The target is peptide deformylase from Myxococcia.

Target sequence: MTTRALRIFPDPVLRERCREIDCFDENLSRLVDDLAESMYAHRGVGLAAPQIGESLRVMVVDVDQREGAPRLLEFVNPRISAADEELEEREEGCLSFPGEAEMVRRPRRVTVQALDRRGQPFEITAEGLLATAMQHEIDHLDGKLFIDYLSRLRRSLVTRRMKKRSREGE

Starting minibinder: DLERRFREALAASEGEPSLRAWVWVALRRIARRGELMAAKGRSPEEIAAELRRMMEEFKRRLIELVREAQ

Predicted structure:
Amino acid sequence: MTTRALRIFPDPVLRERCREIDCFDENLSRLVDDLAESMYAHRGVGLAAPQIGESLRVMVVDVDQREGAPRLLEFVNPRISAADEELEEREEGCLSFPGEAEMVRRPRRVTVQALDRRGQPFEITAEGLLATAMQHEIDHLDGKLFIDYLSRLRRSLVTRRMKKRSREGE
Amino acid sequence: DLERRFREALAASEGEPSLRAWVWVALRRIARRGELMAAKGRSPEEIAAELRRMMEEFKRRLIELVREAQ
């Protein structure tokens, strides 16, 4: 029951294209639980498996961490099946980029199809923070990071800060 | 006294939504572990020992998480 160590940019695992889940077993259930536990321990609203060192297409999201029970969403093999042409700009951060936040433009509404940990299909259409969170986490599964949406200059500045942070933490 | 520090950490966690959610996930994991062991035919004694170990780890981890949040 140990919170998994977060993989911090520029860790190469964050750039891998993750493999699909084909076996819905106890190992998958442990991965999903590790993701949820790590997300909450780090106060995140989403977490993707490569961020804890697992190159698998699994992610969790909870944008409604309010009073009462958590509203955890667990996605296995997710894909975006529809996206609005209209874009929305929103500030994004990422647990793999501590201290960094940038404005990113994404479709304002998306539909995501996925499986739960038992292999049962579901679909979610969302706007706002949930739409942003789902798109952000799905990008992780493709090795795409929120800094990839920035201008070359802004991306270089973030990259430089993160590399300096990595050397100083060693 | 792990128990006293745990009670203080649990009380502190109630004011922090992410820590409340973490506690919920952790306890769900412990319950599920017990159910899986029972389904595999493990003895009540083995199950109790494992759940006790997980509860101790859970308490220590919560104390750490609350301390880190301060």

All structures and effects here are computed, by comparing predicted interfaces, rather than measured.

Q: The binder's Leu36 rests against the target's Glu26, Leu65 against Ala41, and Ala69 grazes Arg43. How would binding shift with L36K, L65P and A69G?

A: It would probably weaken sharply, and the starting design remains the baseline. No reliable bound structure emerges. Proline and glycine both destabilize helices, so the binder's third helix may suffer.

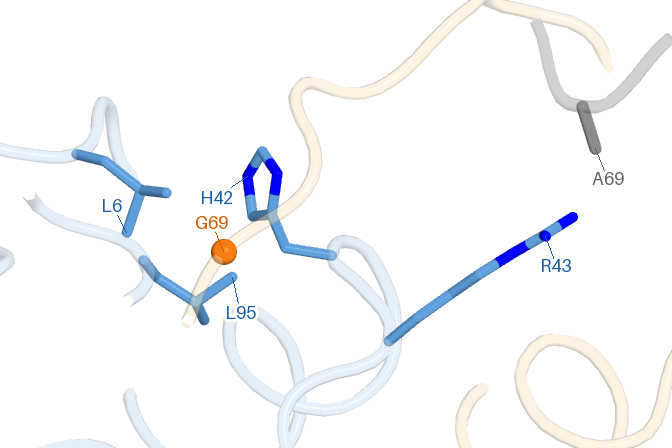
A69G is overlaid on the baseline pose near the target's His42 and Arg43, with the old side chain gray, the new orange and target residues blue. These views use one predicted model apiece and draw its polar contacts as dashes; the discussion ignores those that don't recur across predictions.

Q: The binder's Arg28 forms salt bridges with the target's Asp33 and Glu74, close to the like-charged Arg117, while Glu57 hydrogen-bonds to Met1 and Thr2. Does the R28L, E57D variant enhance binding?

A: No, predicted binding falls. Leu28 finds no stable partner, and the shorter Asp57 only brushes the target's Met1. Losing the salt bridges likely costs more than relieving the repulsion gains, though either substitution could be responsible.

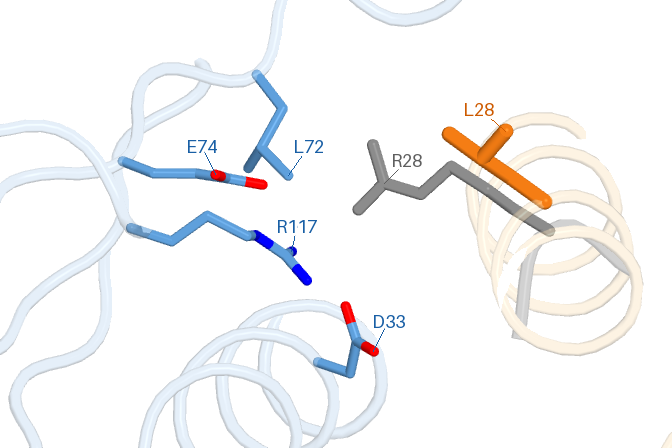
R28L is shown with the target's Asp33, Glu74 and Arg117.

Q: The binder's Ser18 touches the target's Arg43 and hydrogen-bonds to Gln65, and Arg32 pairs with Glu26. Up, down, or flat: binding after S18L and R32Q?

A: Far down, by prediction, with no dependable placement on the target. Leucine may be too bulky at 18, and neutral glutamine cannot keep the salt bridge.

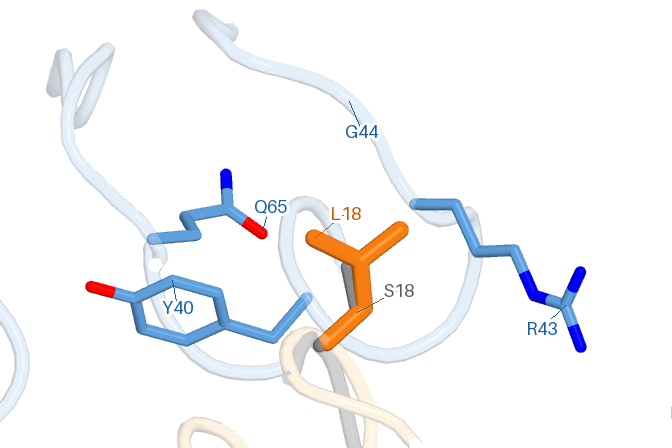
S18L is overlaid on the baseline pose beside the target's Arg43 and Gln65.

Q: The binder's loop residue Glu16 makes a salt bridge with the target's Arg43, and Ile30 lies against Met1. So if I introduce E16Y and I30F, does binding go down?

A: Yes, it is predicted to drop steeply, and the binder's position becomes uncertain. Tyrosine gives up the charge pairing, and phenylalanine may crowd the target's N-terminus.

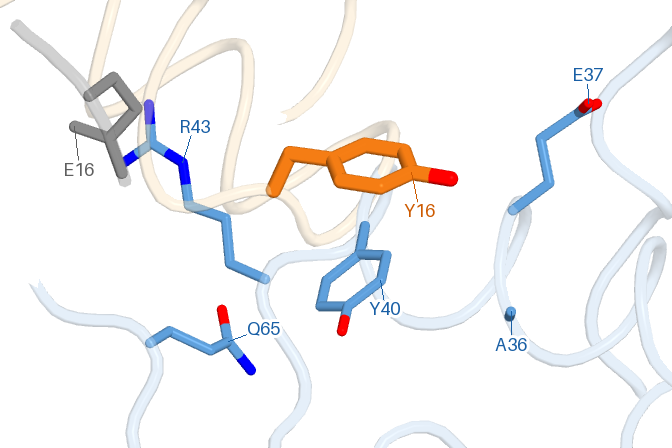
E16Y is overlaid on the baseline pose near the target's Tyr40 and Arg43.

Q: The binder's Glu16 and Ser18 flank the target's Arg43, and Ala26 touches Met1. Assume E16R, S18D and A26L are introduced. Is binding predicted to drop?

A: Yes, heavily, with no trustworthy complex. Arginine at 16 would repel the target's Arg43, and an aspartate at 18 apparently cannot compensate.

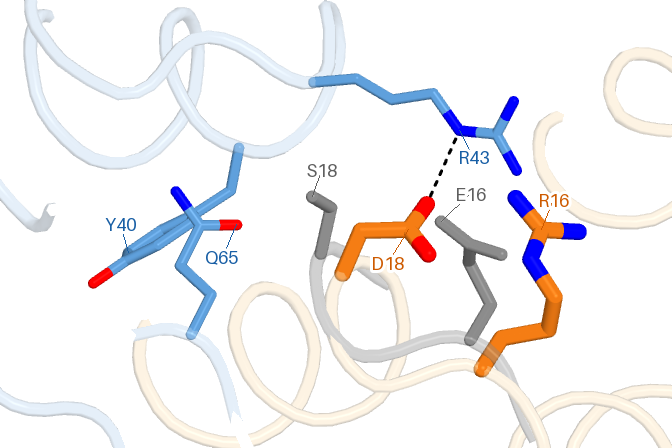
S18D and E16R appear with the target's Tyr40, Arg43 and Gln65.

Q: The binder's Glu16 pairs with the target's Arg43, Arg20 skims Gly68, and Arg29 bridges to Asp33, Asp34 and Glu37. What is the expected outcome of E16K, R20K and R29Q?

A: Probably much diminished binding, without a settled pose. R20K is conservative, so the likelier causes are the reversed charge at 16 and the loss of a positive charge facing the target's acidic helix.

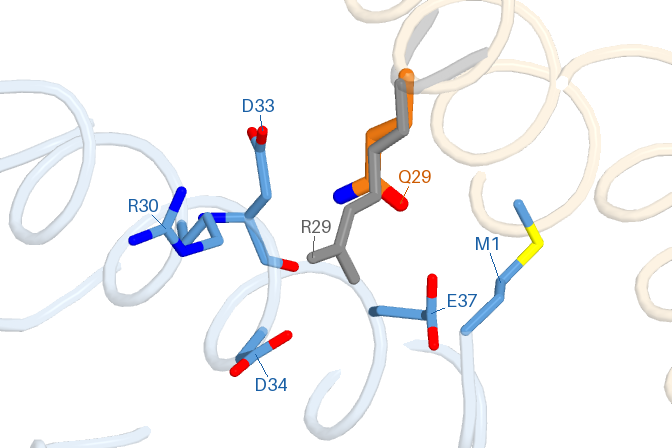
R29Q is overlaid on the baseline pose by the target's Asp33, Asp34 and Glu37.

Q: The binder's Pro17 meets the target's Gln65, Trp24 covers Pro70 and Leu72, and Glu57 holds Met1 and Thr2. How would binding shift with P17V, W24F and E57R?

A: It would likely weaken greatly, and no reliable arrangement is found. Proline suits the start of a helix, and phenylalanine offers less surface than tryptophan, so several losses may add up.

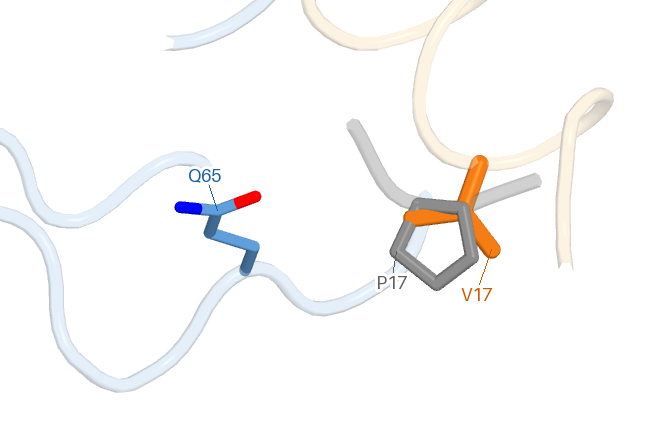
P17V is shown beside the target's Gln65.

Q: The binder's Trp24 sits on the target's Pro70 and Leu72, Arg29 on the acidic helix, and Glu57 on the N-terminus. Does the W24M, R29H, E57H variant enhance binding?

A: No, modelled binding is far weaker and the pose is unresolved. Methionine lacks the broad ring, and histidine, short and mostly neutral, is probably a poor replacement for Arg29.

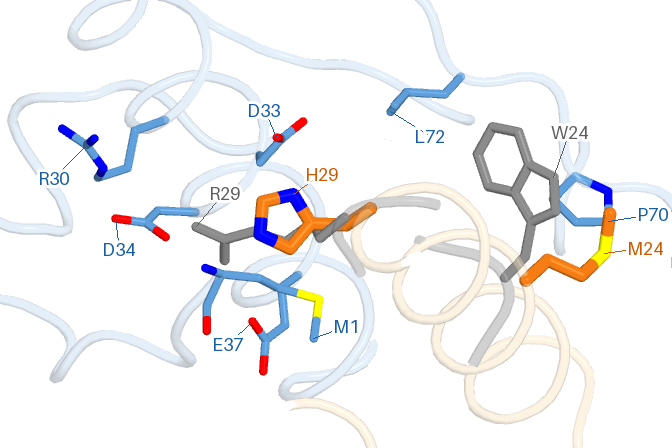
R29H and W24M appear with the target's Asp33, Asp34, Glu37, Pro70 and Leu72.

Q: The binder's Val25 nestles among the target's Ala36, Glu37 and Tyr40, Arg29 engages Asp33, Asp34 and Glu37, and Ile30 touches Met1. Up, down, or flat: binding after V25A, R29K and I30V?

A: About flat in the prediction, so the baseline stays. Ala25 loses the target's Ala36 and Val30 scarcely reaches Met1, but Lys29 keeps salt bridges to Asp34 and Glu37. Preserving that charge may be why the variant holds up.

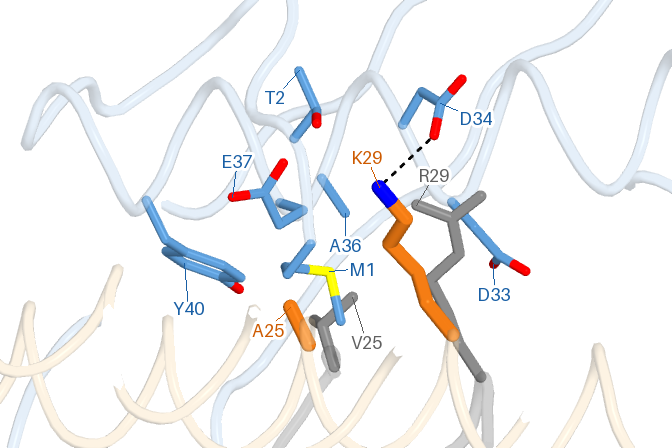
R29K and V25A are shown with the target's Asp34, Ala36, Glu37 and Tyr40.

Q: The binder's Ala21 presses on the target's Tyr40 and Pro70, and Arg61 hydrogen-bonds to Thr3. So if I introduce A21G and R61K, does binding go down?

A: No, it is predicted to rise, and this variant becomes the baseline. Lys61 keeps the hydrogen bond, Gly21 only grazes its neighbors, and the binder's Ser18 now reaches the target's Tyr40. Removing a methyl group may let the helix settle closer, though neither substitution is tested alone.

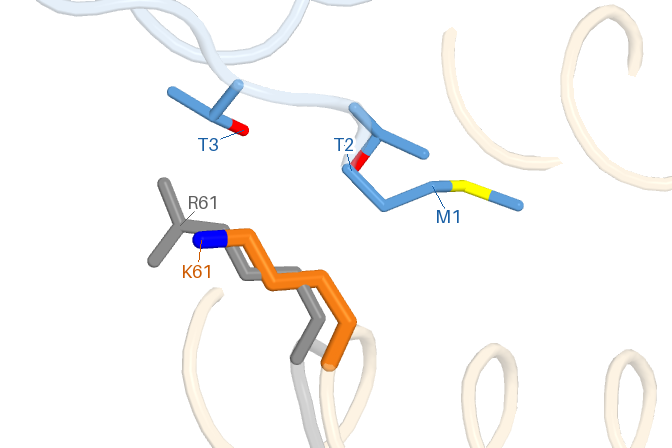
R61K is shown with the target's Met1, Thr2 and Thr3.

Q: The binder's Trp24 spans the target's Pro70 and Leu72, and Lys61 bonds to Thr3. Assume W24L and K61L are introduced. Is binding predicted to drop?

A: Yes, by a wide margin. Leu24 reaches only the target's Pro70, and Leu61 loses the hydrogen bond, just brushing Met1. Leucine seems too small for the first site and too nonpolar for the second.

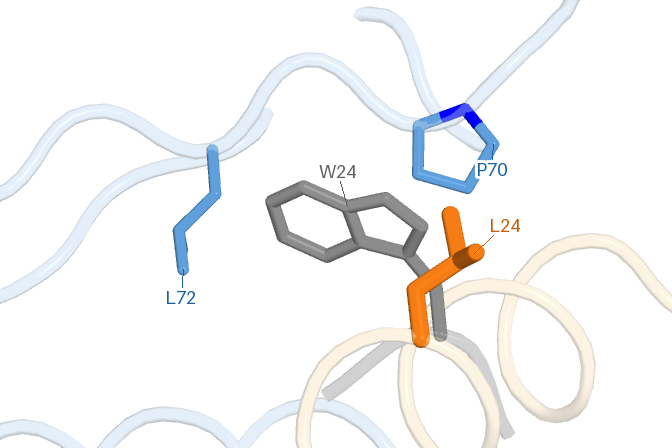
W24L is shown with the target's Pro70 and Leu72.

Q: The binder's Arg20 lightly touches the target's Gln65 and Gly68, and Lys61 bonds to Thr3. What is the expected outcome of R20H and K61Q?

A: Probably much weaker binding. His20 meets the target's Glu67 and bonds to the Gly68 backbone, while Gln61 switches to the Met1 backbone. These new hydrogen bonds may not make up for losing Thr3, or for the binder's Trp24 slipping off the target's Leu72.

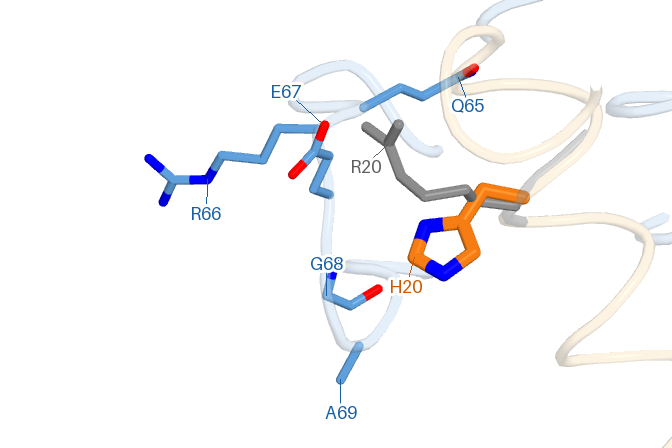
R20H appears with the target's Gln65, Glu67 and Gly68.

Q: The binder's Leu36 touches the target's Glu26, Glu57 lies on Met1, and Leu65 now grazes Ala41. How would binding shift with L36V, E57Y and L65F?

A: It would likely weaken. Val36 nearly loses the target's Glu26, but Tyr57 keeps Met1 and Phe65 meets Ala41 more fully. The contacts do not clearly explain the decline.

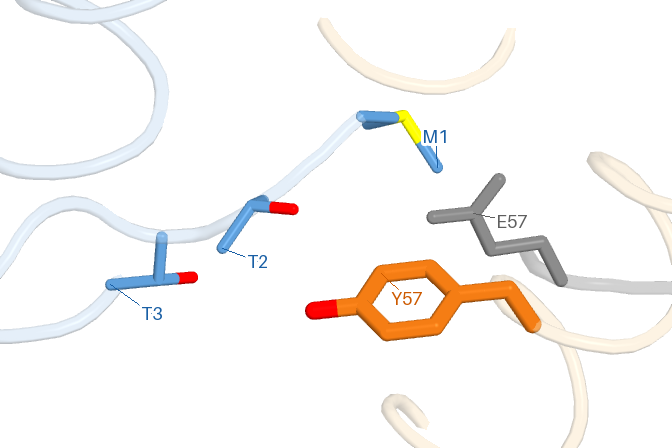
E57Y is shown with the target's Met1, Thr2 and Thr3.

Q: The binder's Trp24 covers the target's Pro70 and Leu72, Arg29 bridges to Asp33, Asp34 and Glu37, and Leu36 meets Glu26. Does the W24F, R29A, L36V variant enhance binding?

A: No, computed binding is reduced. Phe24 loses the target's Leu72, Ala29 touches only Met1, and Val36 keeps Glu26. The binder's Arg33 and Lys40 gain salt bridges to the target's Glu26, perhaps softening the loss.

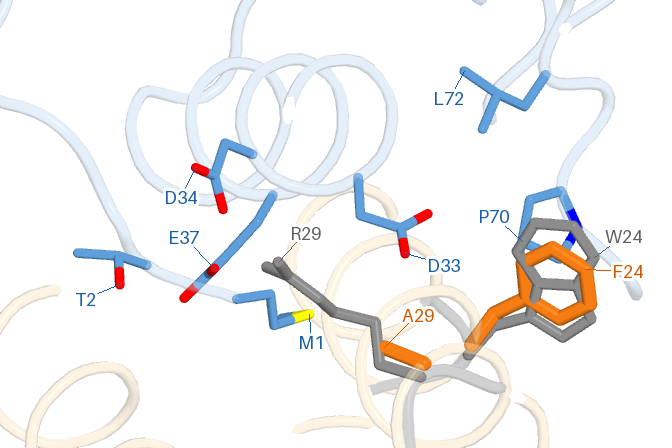
R29A and W24F appear with the target's Met1, Asp33, Glu37, Pro70 and Leu72.

Q: The binder's Pro17 rests on the target's Gln65, while Met54 skims Met1 and Glu57 lies against it. Up, down, or flat: binding after P17S, M54V and E57M?

A: Sharply down, as modelled. Ser17 adds a hydrogen bond to the target's Gln65 backbone, while Val54 and Met57 only brush Met1. Such small contact changes hardly account for the drop, but losing proline's rigidity might contribute.

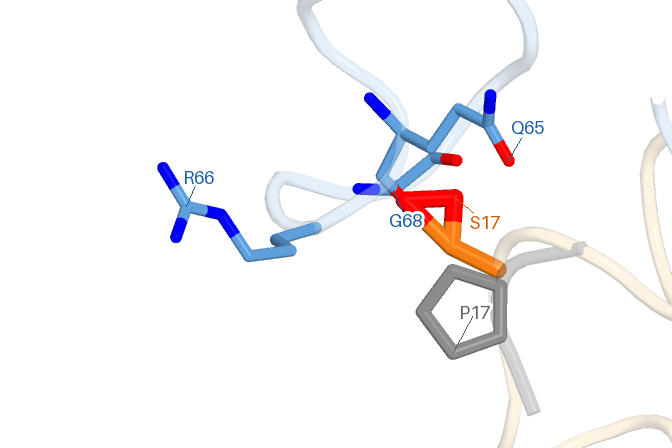
P17S is shown with the target's Gln65, Arg66 and Gly68.

Q: The binder's Ser18 touches the target's Tyr40 and Arg43, Trp22 lies on Glu37, and Ala26 just reaches that glutamate. So if I introduce S18P, W22Y and A26K, does binding go down?

A: No, predicted binding goes up, making this the new baseline. Pro18 stays against the target's Arg43, Tyr22 spans Glu37 and Ala41, and Lys26 forms a salt bridge with Glu37, although the binder's Arg29 loses its bridge to Asp33. The added positive charge and a stiffer helix start could both help, but their shares are unknown.

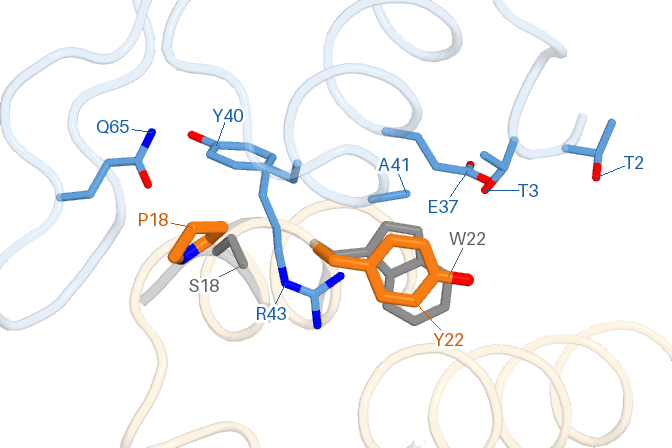
W22Y and S18P appear with the target's Glu37, Tyr40, Ala41 and Arg43.

Q: The binder's Gly21 skims the target's Tyr40 and Pro70, while Leu65 touches Ala41 and bonds through its backbone to Arg43. Assume G21Y and L65W are introduced. Is binding predicted to drop?

A: Yes, severely, with no credible bound structure. Position 21 probably has no room for a ring, and tryptophan may add crowding at 65.

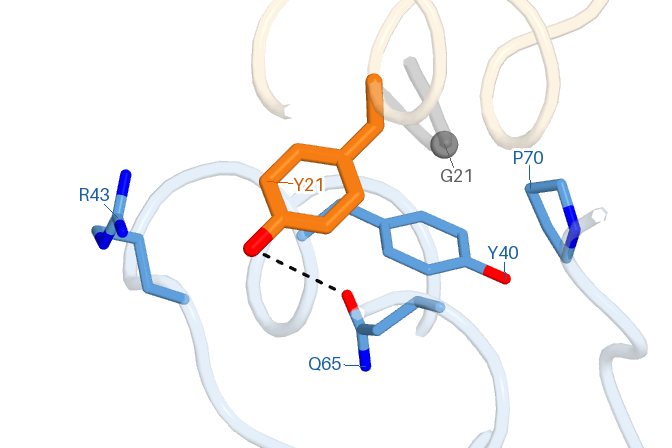
G21Y is shown with the target's Tyr40, Arg43, Gln65 and Pro70.

Q: The binder's Glu16 pairs with the target's Arg43, Gly21 faces Tyr40 and Pro70, and Arg29 bridges to Asp34 and Glu37. What is the expected outcome of E16W, G21V and R29N?

A: Probably greatly diminished binding, and the placement is again uncertain. The variant removes complementary charges on both sides and puts a branched side chain in a seemingly tight spot.

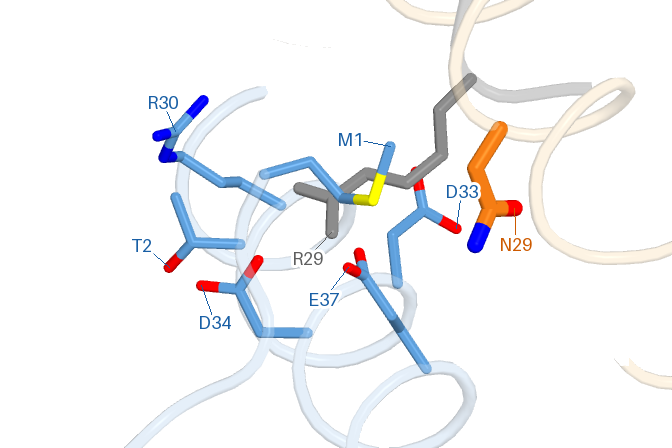
R29N is shown with the target's Asp33, Asp34 and Glu37.

The best design carries A21G and R61K together with S18P, W22Y and A26K. It is predicted to bind far better than the start, with a confidently modelled interface.

Final sequence: DLERRFREALAASEGEPPLRGYVWVKLRRIARRGELMAAKGRSPEEIAAELRRMMEEFKRKLIELVREAQ

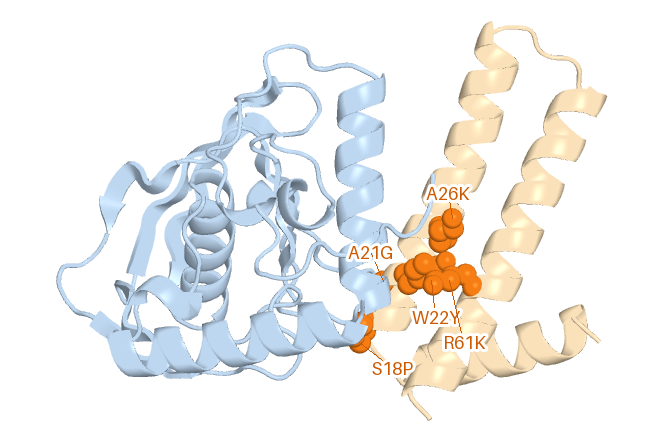
The final complex has the target in pale blue and the binder in pale orange, with side chains that differ from the start as orange spheres.

Since the substitutions come in groups, preferences at single positions are inferences. The predictions favor a binder whose second helix presents long, positive side chains to the target's acids: Lys26 to Glu37, Arg28 to Asp33 and Glu74, arginine or lysine at 29 to Asp34 and Glu37, and Arg32 to Glu26. The target's Arg43 calls for the opposite charge, supplied by the binder's Glu16.

For shape, they favor prolines at binder positions 17 and 18, very little bulk at 21, Tyr22 over the target's Glu37 and Ala41, a small hydrophobic residue at 25, and Trp24 across Pro70 and Leu72. From the third helix, Lys61 suits the target's Thr3 and Leu65 suits Ala41. They disfavor removing the charge at 16, 28 or 29, shrinking Trp24, filling position 21 and breaking the third helix. Every variant replacing the binder's Glu57 also fares worse, though the reason is unclear.